Student: The target is a Treponema HI0074 family nucleotidyltransferase substrate binding protein: MDNTQNIRWKQRFQNFEKAFLLLKEIVESKDDLSEYEAIVQEGIVQRFEYTFELAWKTLKDKMEFDGISFERISPKYVFKDAYKSKYIDDIDVWIEMTNSRNLMSHTYDSLKLPEILKNIKEEFYPEMLKIYNYFESEI

The starting design is an 87-residue minibinder: MTEEERRQKLYNAIKMILDFYVHFTQNYLQSLEDEGGEDAEEDLAFFLKQSAAVARLLFKLYKEYGEMFLEVFPEVVEKVIEEVKAQ

In silico complex, binder last:
Amino acid sequence: MDNTQNIRWKQRFQNFEKAFLLLKEIVESKDDLSEYEAIVQEGIVQRFEYTFELAWKTLKDKMEFDGISFERISPKYVFKDAYKSKYIDDIDVWIEMTNSRNLMSHTYDSLKLPEILKNIKEEFYPEMLKIYNYFESEI
Amino acid sequence: MTEEERRQKLYNAIKMILDFYVHFTQNYLQSLEDEGGEDAEEDLAFFLKQSAAVARLLFKLYKEYGEMFLEVFPEVVEKVIEEVKAQ
Repeated sequence: MDNTQNIRWKQRFQNFEKAFLLLKEIVESKDDLSEYEAIVQEGIVQRFEYTFELAWKTLKDKMEFDGISFERISPKYVFKDAYKSKYIDDIDVWIEMTNSRNLMSHTYDSLKLPEILKNIKEEFYPEMLKIYNYFESEI
Repeated sequence: MTEEERRQKLYNAIKMILDFYVHFTQNYLQSLEDEGGEDAEEDLAFFLKQSAAVARLLFKLYKEYGEMFLEVFPEVVEKVIEEVKAQ
């Protein structure tokens, strides 16, 4: 095997793809994620948080591969440049994902779990599917 | 709910959590094979954060199921290990 075949965004995409497909399976199996047991609902949030982290890092790596330079590396800065360069077309959803991810990581409140699951199903997952399809088309 | 139904739900929940733990652990090990000195500390921190979340979920199941968790958890671990070895 050729040990010099190191395209960073493609390596990170492999990890993103595995995480995304696990998220896809559980999210697409029910129309209403609140029908899952509570512990499964928390597991979905973990899968989403992990997949989102890999998504924005894969996007950053792809943009760098394409020649875009970043002065500051953070999700919101990456999404601003991605929107400007037409990698994504709905920056508001990506910003909302970032805000929701921080809440989940820091001060998760079980009273907010139904709203988070609704947002994952209706807004976040569809955007994640769009970026997955984009990355897959570029492999 | 019967004890058998309750036991199966516990088994499935643990399996879901541990399957994801295996997945993100394998991703982390893959990242160690890649060059990336400035990414290594970030990758470790992210791995540890996800591992802590796994531990929290398992502890919640233990608090809910008590001794049944202690009986079921090793069975799921053995199944997961068996599946990993078959890959």

How does it sit?

Tutor: Every structure and outcome here is predicted, not measured. Two binder helices lie across a mostly helical site. Binder Phe20, Phe24 and Phe46 surround target Tyr50. At one end, binder Met16, Leu57 and Leu61 cover target Ile39 and Val40; at the other, binder Asp39 pairs with target Arg8 and Arg12.

Student: What do M16D, K49R and I81L do to complex formation?

Tutor: It is predicted to be disfavoured, so the start remains the incumbent. No reliable pose emerges to explain why, but binder Met16 normally rests on target Val40, a greasy neighbour that may suit charged aspartate poorly.

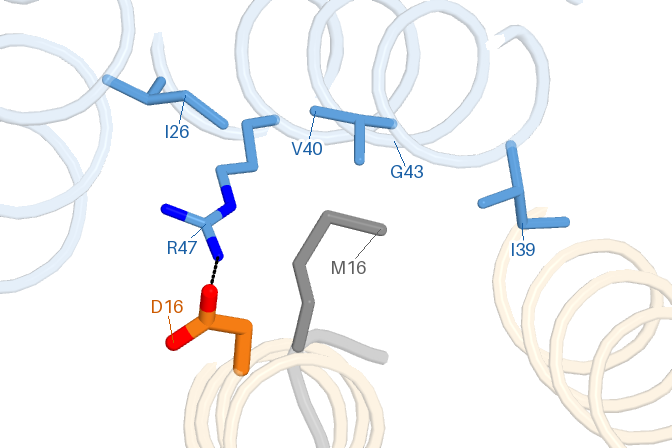
M16D near target Ile39 and Val40, with the old side chain gray, the new one orange and target residues blue. Here and below, any dashes link polar atoms that lie close in one sampled model; the description keeps to bonds found in a majority of the models.

Student: Do V54Q, R56Y and L61Y weaken or strengthen binding?

Tutor: They weaken predicted binding. Of the replaced residues, only Leu61 has substantial contact, with target Ile39. Tyrosine might crowd that spot, though the mutant's placement is too uncertain to tell.

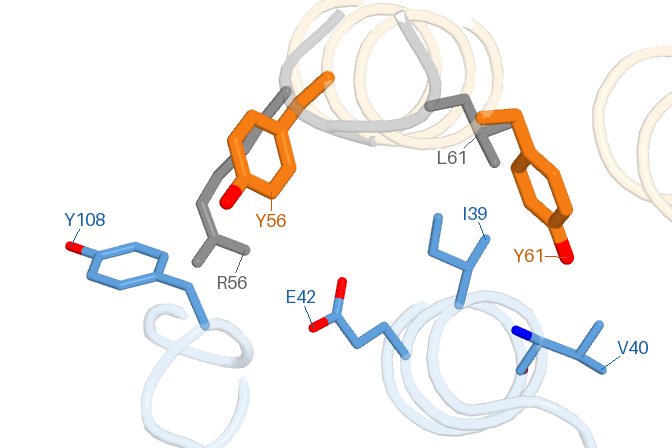
L61Y and R56Y, with target Ile39, Glu42 and Tyr108.

Student: F24Y, R56Q and L61F would impair recognition. True?

Tutor: True, and severely, by prediction. Binder Phe24 and Leu61 originally meet target Tyr50 and Ile39, respectively. Both swaps add bulk, but without a dependable pose the cause stays open.

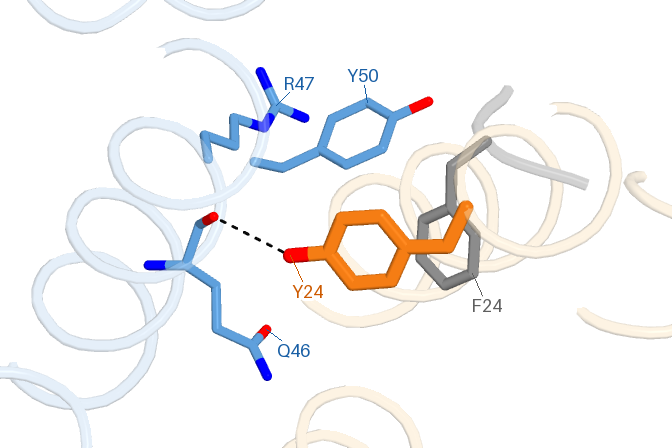
F24Y beside target Gln46, Arg47 and Tyr50.

Student: I only have budget for improvements. Does F20W with N27T and L61F qualify?

Tutor: It doesn't; predicted binding falls sharply. Binder Phe20 nestles among target Leu22, Gln46, Arg47 and Tyr50, and binder Asn27 hydrogen-bonds to that tyrosine. Tryptophan may be too large, although this mutant cannot be placed reliably either.

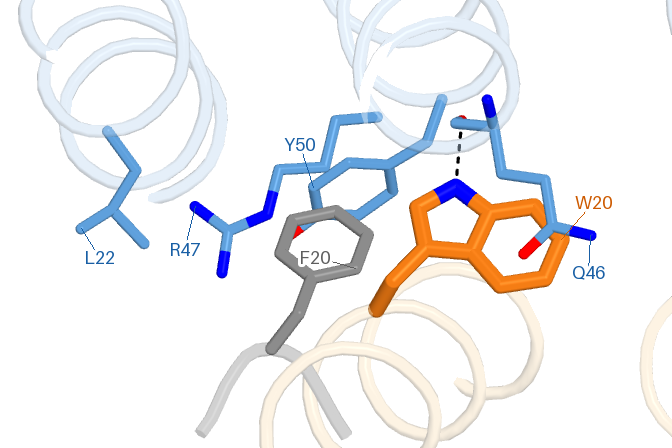
F20W among target Leu22, Gln46, Arg47 and Tyr50.

Student: Predict the effect of H23E, D34W and E42Q on complex formation.

Tutor: It is predicted to be strongly favoured, making this the incumbent. Where binder His23 lay against target Lys18, Ala19 and Leu22, Glu23 forms a salt bridge with target Arg47. Binder Trp34 spreads over target Arg8, Gln11 and Arg12, a patch the aspartate only grazed. E42Q removes a negative charge near target Glu53, giving up a bridge to target Lys57 that binder Asp43 takes over. Any of these could contribute.

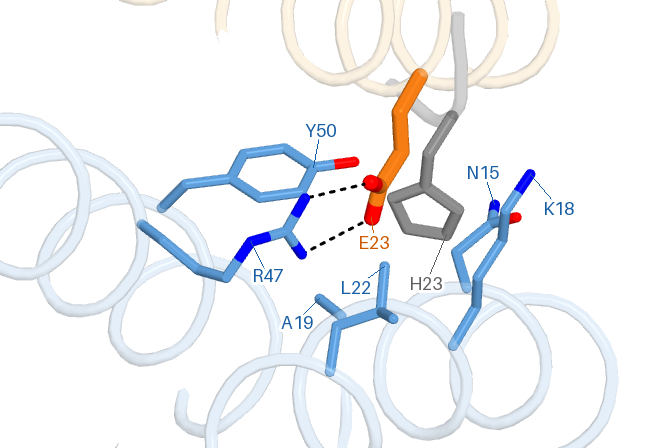
H23E with target Lys18, Arg47 and Tyr50.

Student: Is binding weaker or stronger with W34Y and L57Y?

Tutor: Much weaker, as modelled. Binder Tyr34 keeps target Gln11 but loses the packing against both arginines. Binder Tyr57 retains leucine's contacts and adds target Gln46, which binder Ala53 stops touching. Lost coverage or crowding could be responsible.

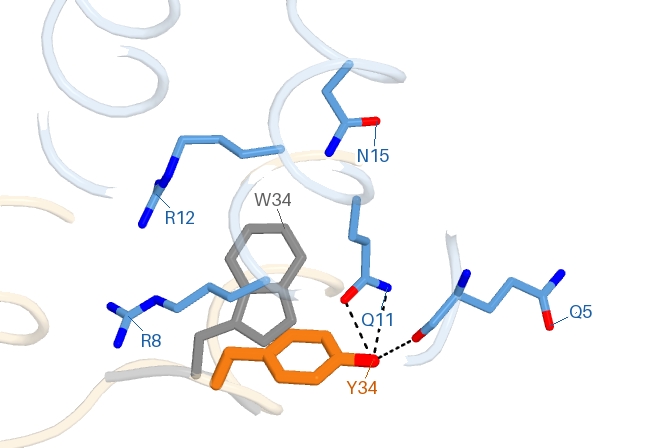
W34Y with target Arg8, Gln11 and Arg12.

Student: A13F and L57R would impair recognition. True?

Tutor: Not true; predicted recognition improves, and both swaps carry forward. Binder Phe13 covers target Glu37, Ile39 and Val40, mostly beyond alanine's reach. Binder Arg57 preserves leucine's packing on target Ile39 and Glu42 and adds a hydrogen bond to target Gln46. Its greasy stem and polar tip plausibly suit this mixed surface.

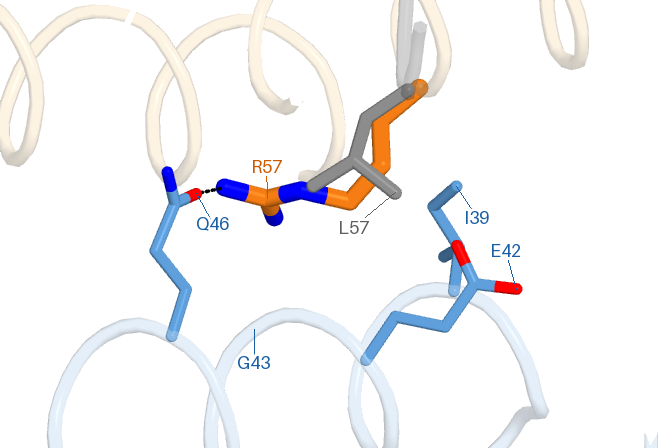
L57R with target Ile39, Glu42 and Gln46.

Student: Does E23M with K60T earn a place in my budget?

Tutor: No; predicted binding is flat, so the incumbent stays. Binder Met23 trades the bridge to target Arg47 for packing on target Ala19 and Leu22. Binder Thr60 trades a bridge to target Glu42 for contact with target Ile39. New packing may offset the lost charge pairs.

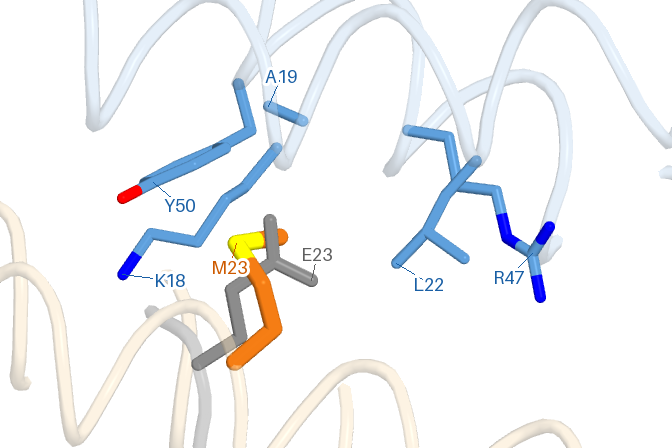
E23M with target Ala19, Leu22 and Arg47.

Student: How do F13Q, N27Y and K60F affect complex formation?

Tutor: They are predicted to leave it about unchanged, and aren't kept. Binder Tyr27 gains target Arg12 and Leu54 as partners, while binder Gln13 loses target Val40 and binder Phe60 loses the bridge to target Glu42. These changes may cancel.

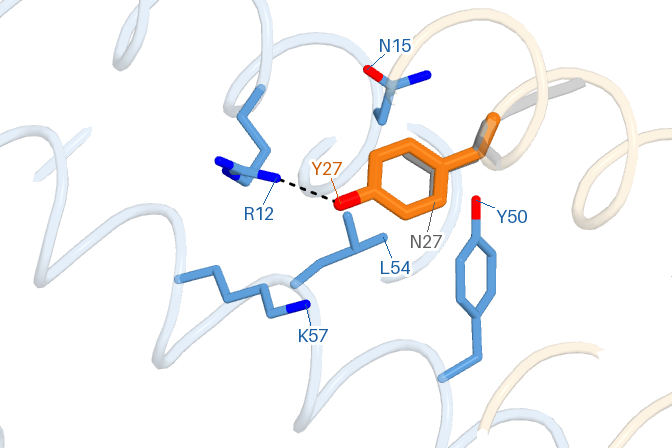
N27Y with target Arg12, Asn15, Tyr50 and Leu54.

Student: Do F24L, D39Q and A53G weaken or strengthen binding?

Tutor: They strengthen predicted binding, giving a new incumbent. Binder Leu24 still meets target Tyr50, and binder Phe46 regains that ring, perhaps because leucine leaves more room. Binder Gln39 reaches target Ile73, whereas the aspartate had no stable partner by this stage. Binder Gly53 gives up alanine's contact with target Tyr108. No swap can take sole credit.

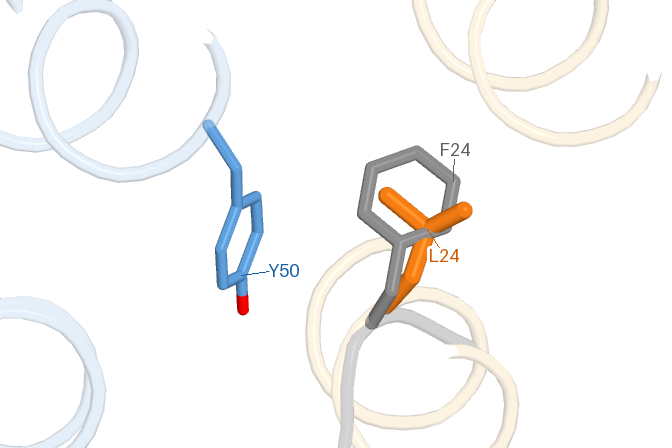
F24L beside target Tyr50.

Student: W34R and Q50K would impair recognition. Is that so?

Tutor: Yes, recognition is expected to suffer. Binder Arg34 replaces tryptophan's broad packing with a positive charge near target Arg12. Repulsion may outweigh the salt bridge that binder Lys50 makes with target Glu49, formerly glutamine's hydrogen-bond partner.

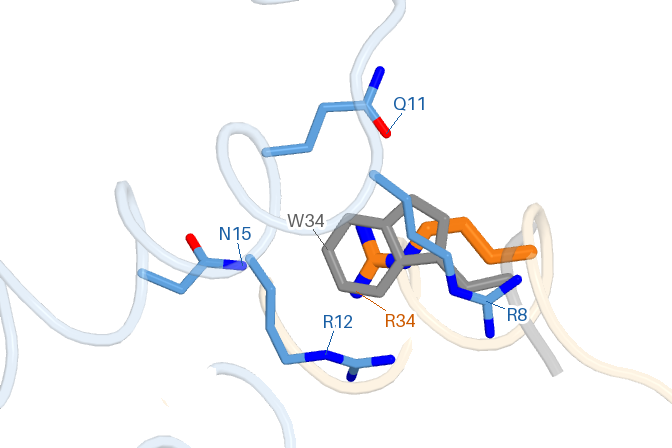
W34R with target Arg8, Gln11 and Arg12.

Student: Does F13L with E35D qualify as an improvement?

Tutor: It doesn't; computed binding holds level. Binder Leu13 keeps only target Ile39, and binder Asp35 keeps its bridge to target Arg12. The shorter acid loses both attraction to target Lys60 and repulsion from target Asp61, possibly an even trade.

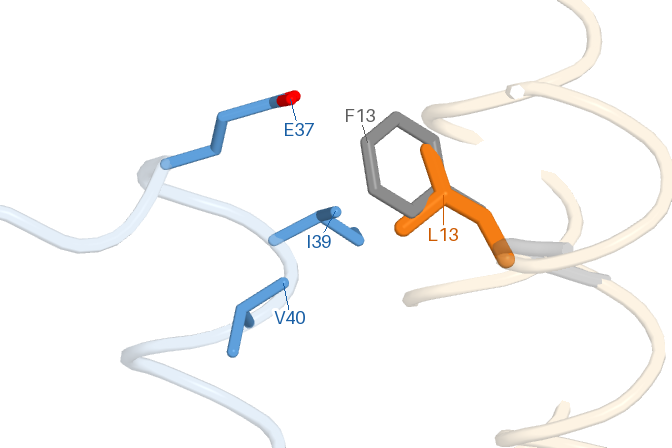
F13L with target Glu37, Ile39 and Val40.

Student: What is the outlook for complex formation with L24D and L61M?

Tutor: It is predicted to be strongly disfavoured. The swapped positions still touch target Tyr50 and Ile39, respectively, but contact alone says little about fit. Aspartate probably pays heavily for shedding water beside an aromatic ring with no positive partner.

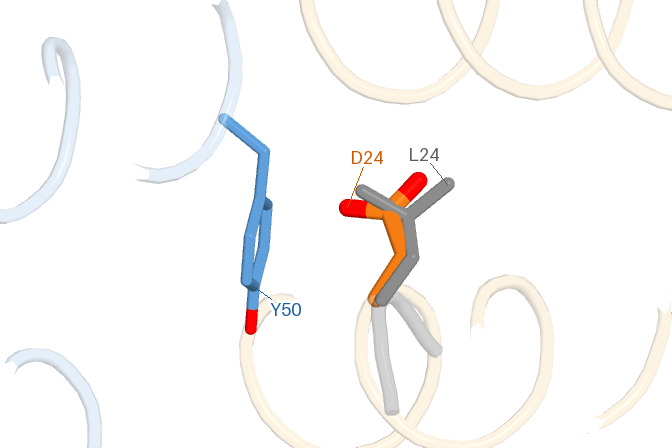
L24D beside target Tyr50.

Student: Which way do F20I, E23M and A52V move binding?

Tutor: They weaken it in the prediction. Binder Ile20 loses phenylalanine's contact with target Tyr50, binder Met23 loses the bridge to target Arg47, and binder Val52 merely brushes target Tyr108. Since E23M appears tolerated alongside K60T, the missing ring is the likelier cause.

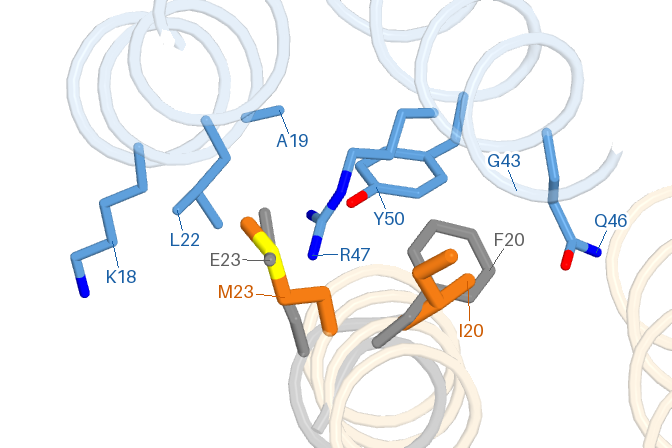
E23M and F20I with target Leu22, Gln46, Arg47 and Tyr50.

Student: E23R, N27M and K49N would impair recognition. True?

Tutor: True; predicted recognition is badly impaired. Binder Arg23 confronts target Arg47 with a like charge where glutamate paired with it, which probably hurts. Binder Met27 also loses the hydrogen bond to target Asn15, and binder Asn49 lets go of target Asn102 and Ser105.

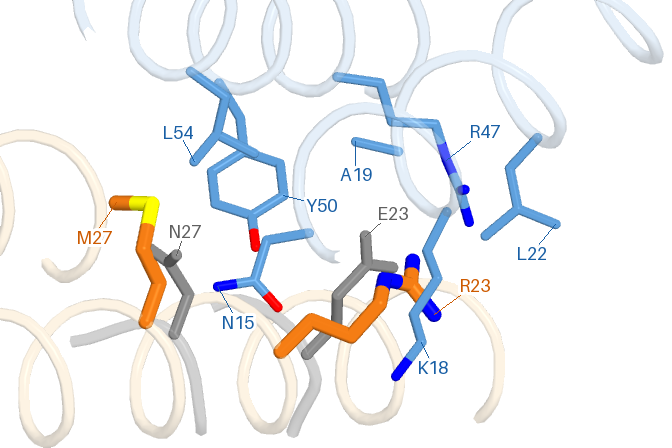
E23R and N27M with target Asn15, Arg47 and Tyr50.

Student: Should my budget stretch to E35I with F46L?

Tutor: No; predicted binding drops steeply. Binder Ile35 cannot make glutamate's bridges to target Arg12 and Lys60. Binder Leu46 still meets target Tyr50 and Glu53, but lacks an aromatic face. Either loss could matter.

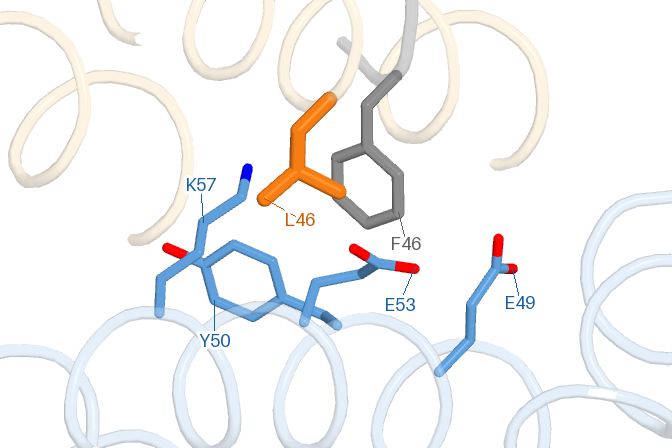
F46L with target Tyr50 and Glu53.

Student: Predict complex formation with M16N, R56N and K60H.

Tutor: It is expected to stay much the same, so the incumbent stands. Binder Asn16 loses target Val40, binder Asn56 loses a marginal touch on target Tyr108, and binder His60 holds target Glu42 by a hydrogen bond instead of a salt bridge. These positions seem forgiving here.

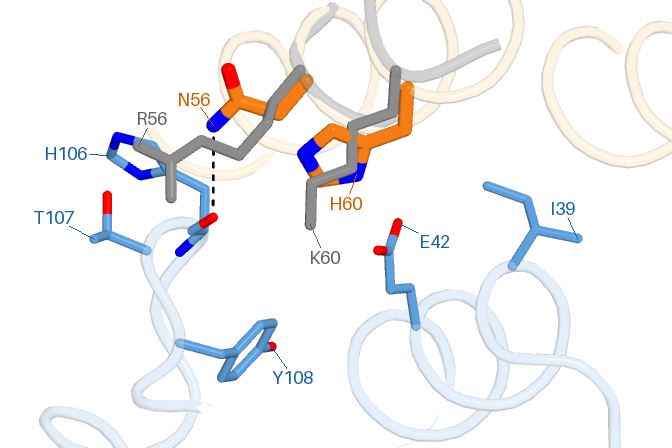
K60H and R56N with target Ile39, Glu42 and Tyr108.

Student: Do E23R and Q30R weaken or strengthen binding?

Tutor: They greatly weaken predicted binding. Binder Arg23 forfeits the bridge to target Arg47 and sits near positive target Lys18. Binder Arg30 keeps glutamine's hydrogen bond to target Asn15 and adds target Gln11 and Gln14, apparently without making up for the charge mismatch.

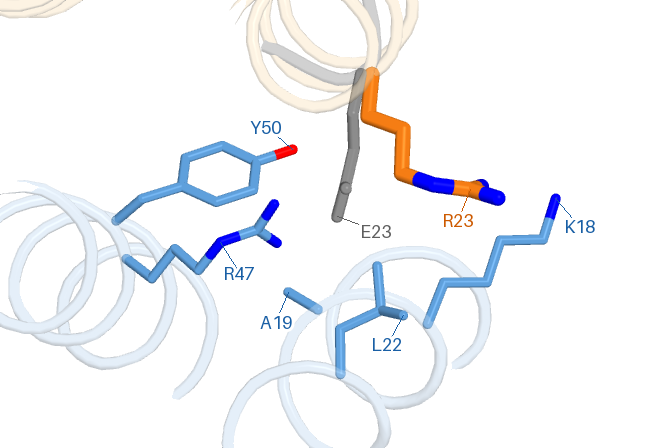
E23R with target Lys18, Leu22 and Arg47.

Student: W34D and R57K would impair recognition. True?

Tutor: Not true; predicted recognition stays steady, and the incumbent remains. Binder Lys57 reproduces arginine's contacts, while binder Asp34 only skims target Arg8 and Gln11. An acid may suit that positive patch, and binder Glu35 gains a bridge to target Arg8, perhaps compensating for tryptophan's lost packing.

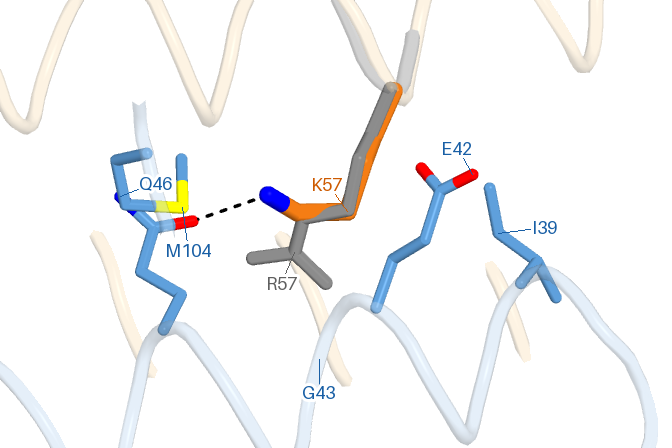
R57K with target Ile39, Glu42, Gly43 and Gln46.

Student: Which design ranks best overall?

Tutor: The one carrying A13F, H23E, F24L, D34W, D39Q, E42Q, A53G and L57R: MTEEERRQKLYNFIKMILDFYVELTQNYLQSLEWEGGEQAEQDLAFFLKQSAGVARRLFKLYKEYGEMFLEVFPEVVEKVIEEVKAQ

It ranks far above the start, with a confidently predicted interface.

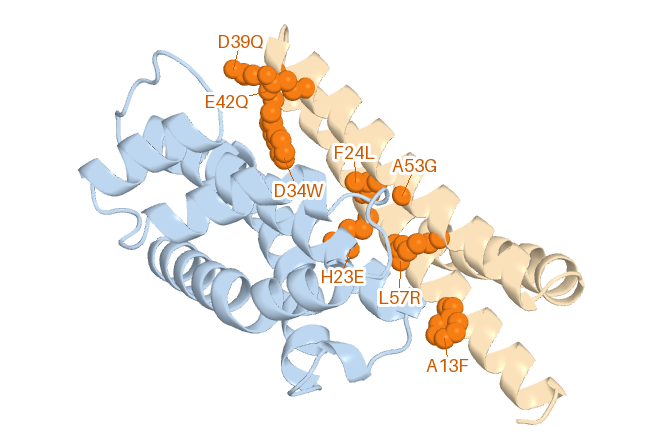
The final complex, with the target pale blue, the binder pale orange and side chains that differ from the start as orange spheres.

Student: What does this target want from a binder?

Tutor: Because the swaps come in groups, each preference is an inference. The predictions favour a hydrophobic centre around target Tyr50, with phenylalanine at binder positions 20 and 46 and leucine at 24. Beside it, binder position 23 suits glutamate, which pairs with target Arg47, though methionine can be tolerated. Binder Asn27, Gln30 and Gln50 supply surrounding hydrogen bonds.

Near target Arg8 and Arg12, they favour an acid at binder position 35 and tryptophan or aspartate at 34. Around target Ile39 and Glu42, they favour arginine or lysine at binder position 57 and leucine at 61, with more latitude at 13 and 60.

On the binder, they argue against arginine at 23 or 34, aspartate at the greasy positions 16 and 24, and aromatic replacements at 57 or 61. Matching the local charge and shape appears to matter more than simply adding contacts.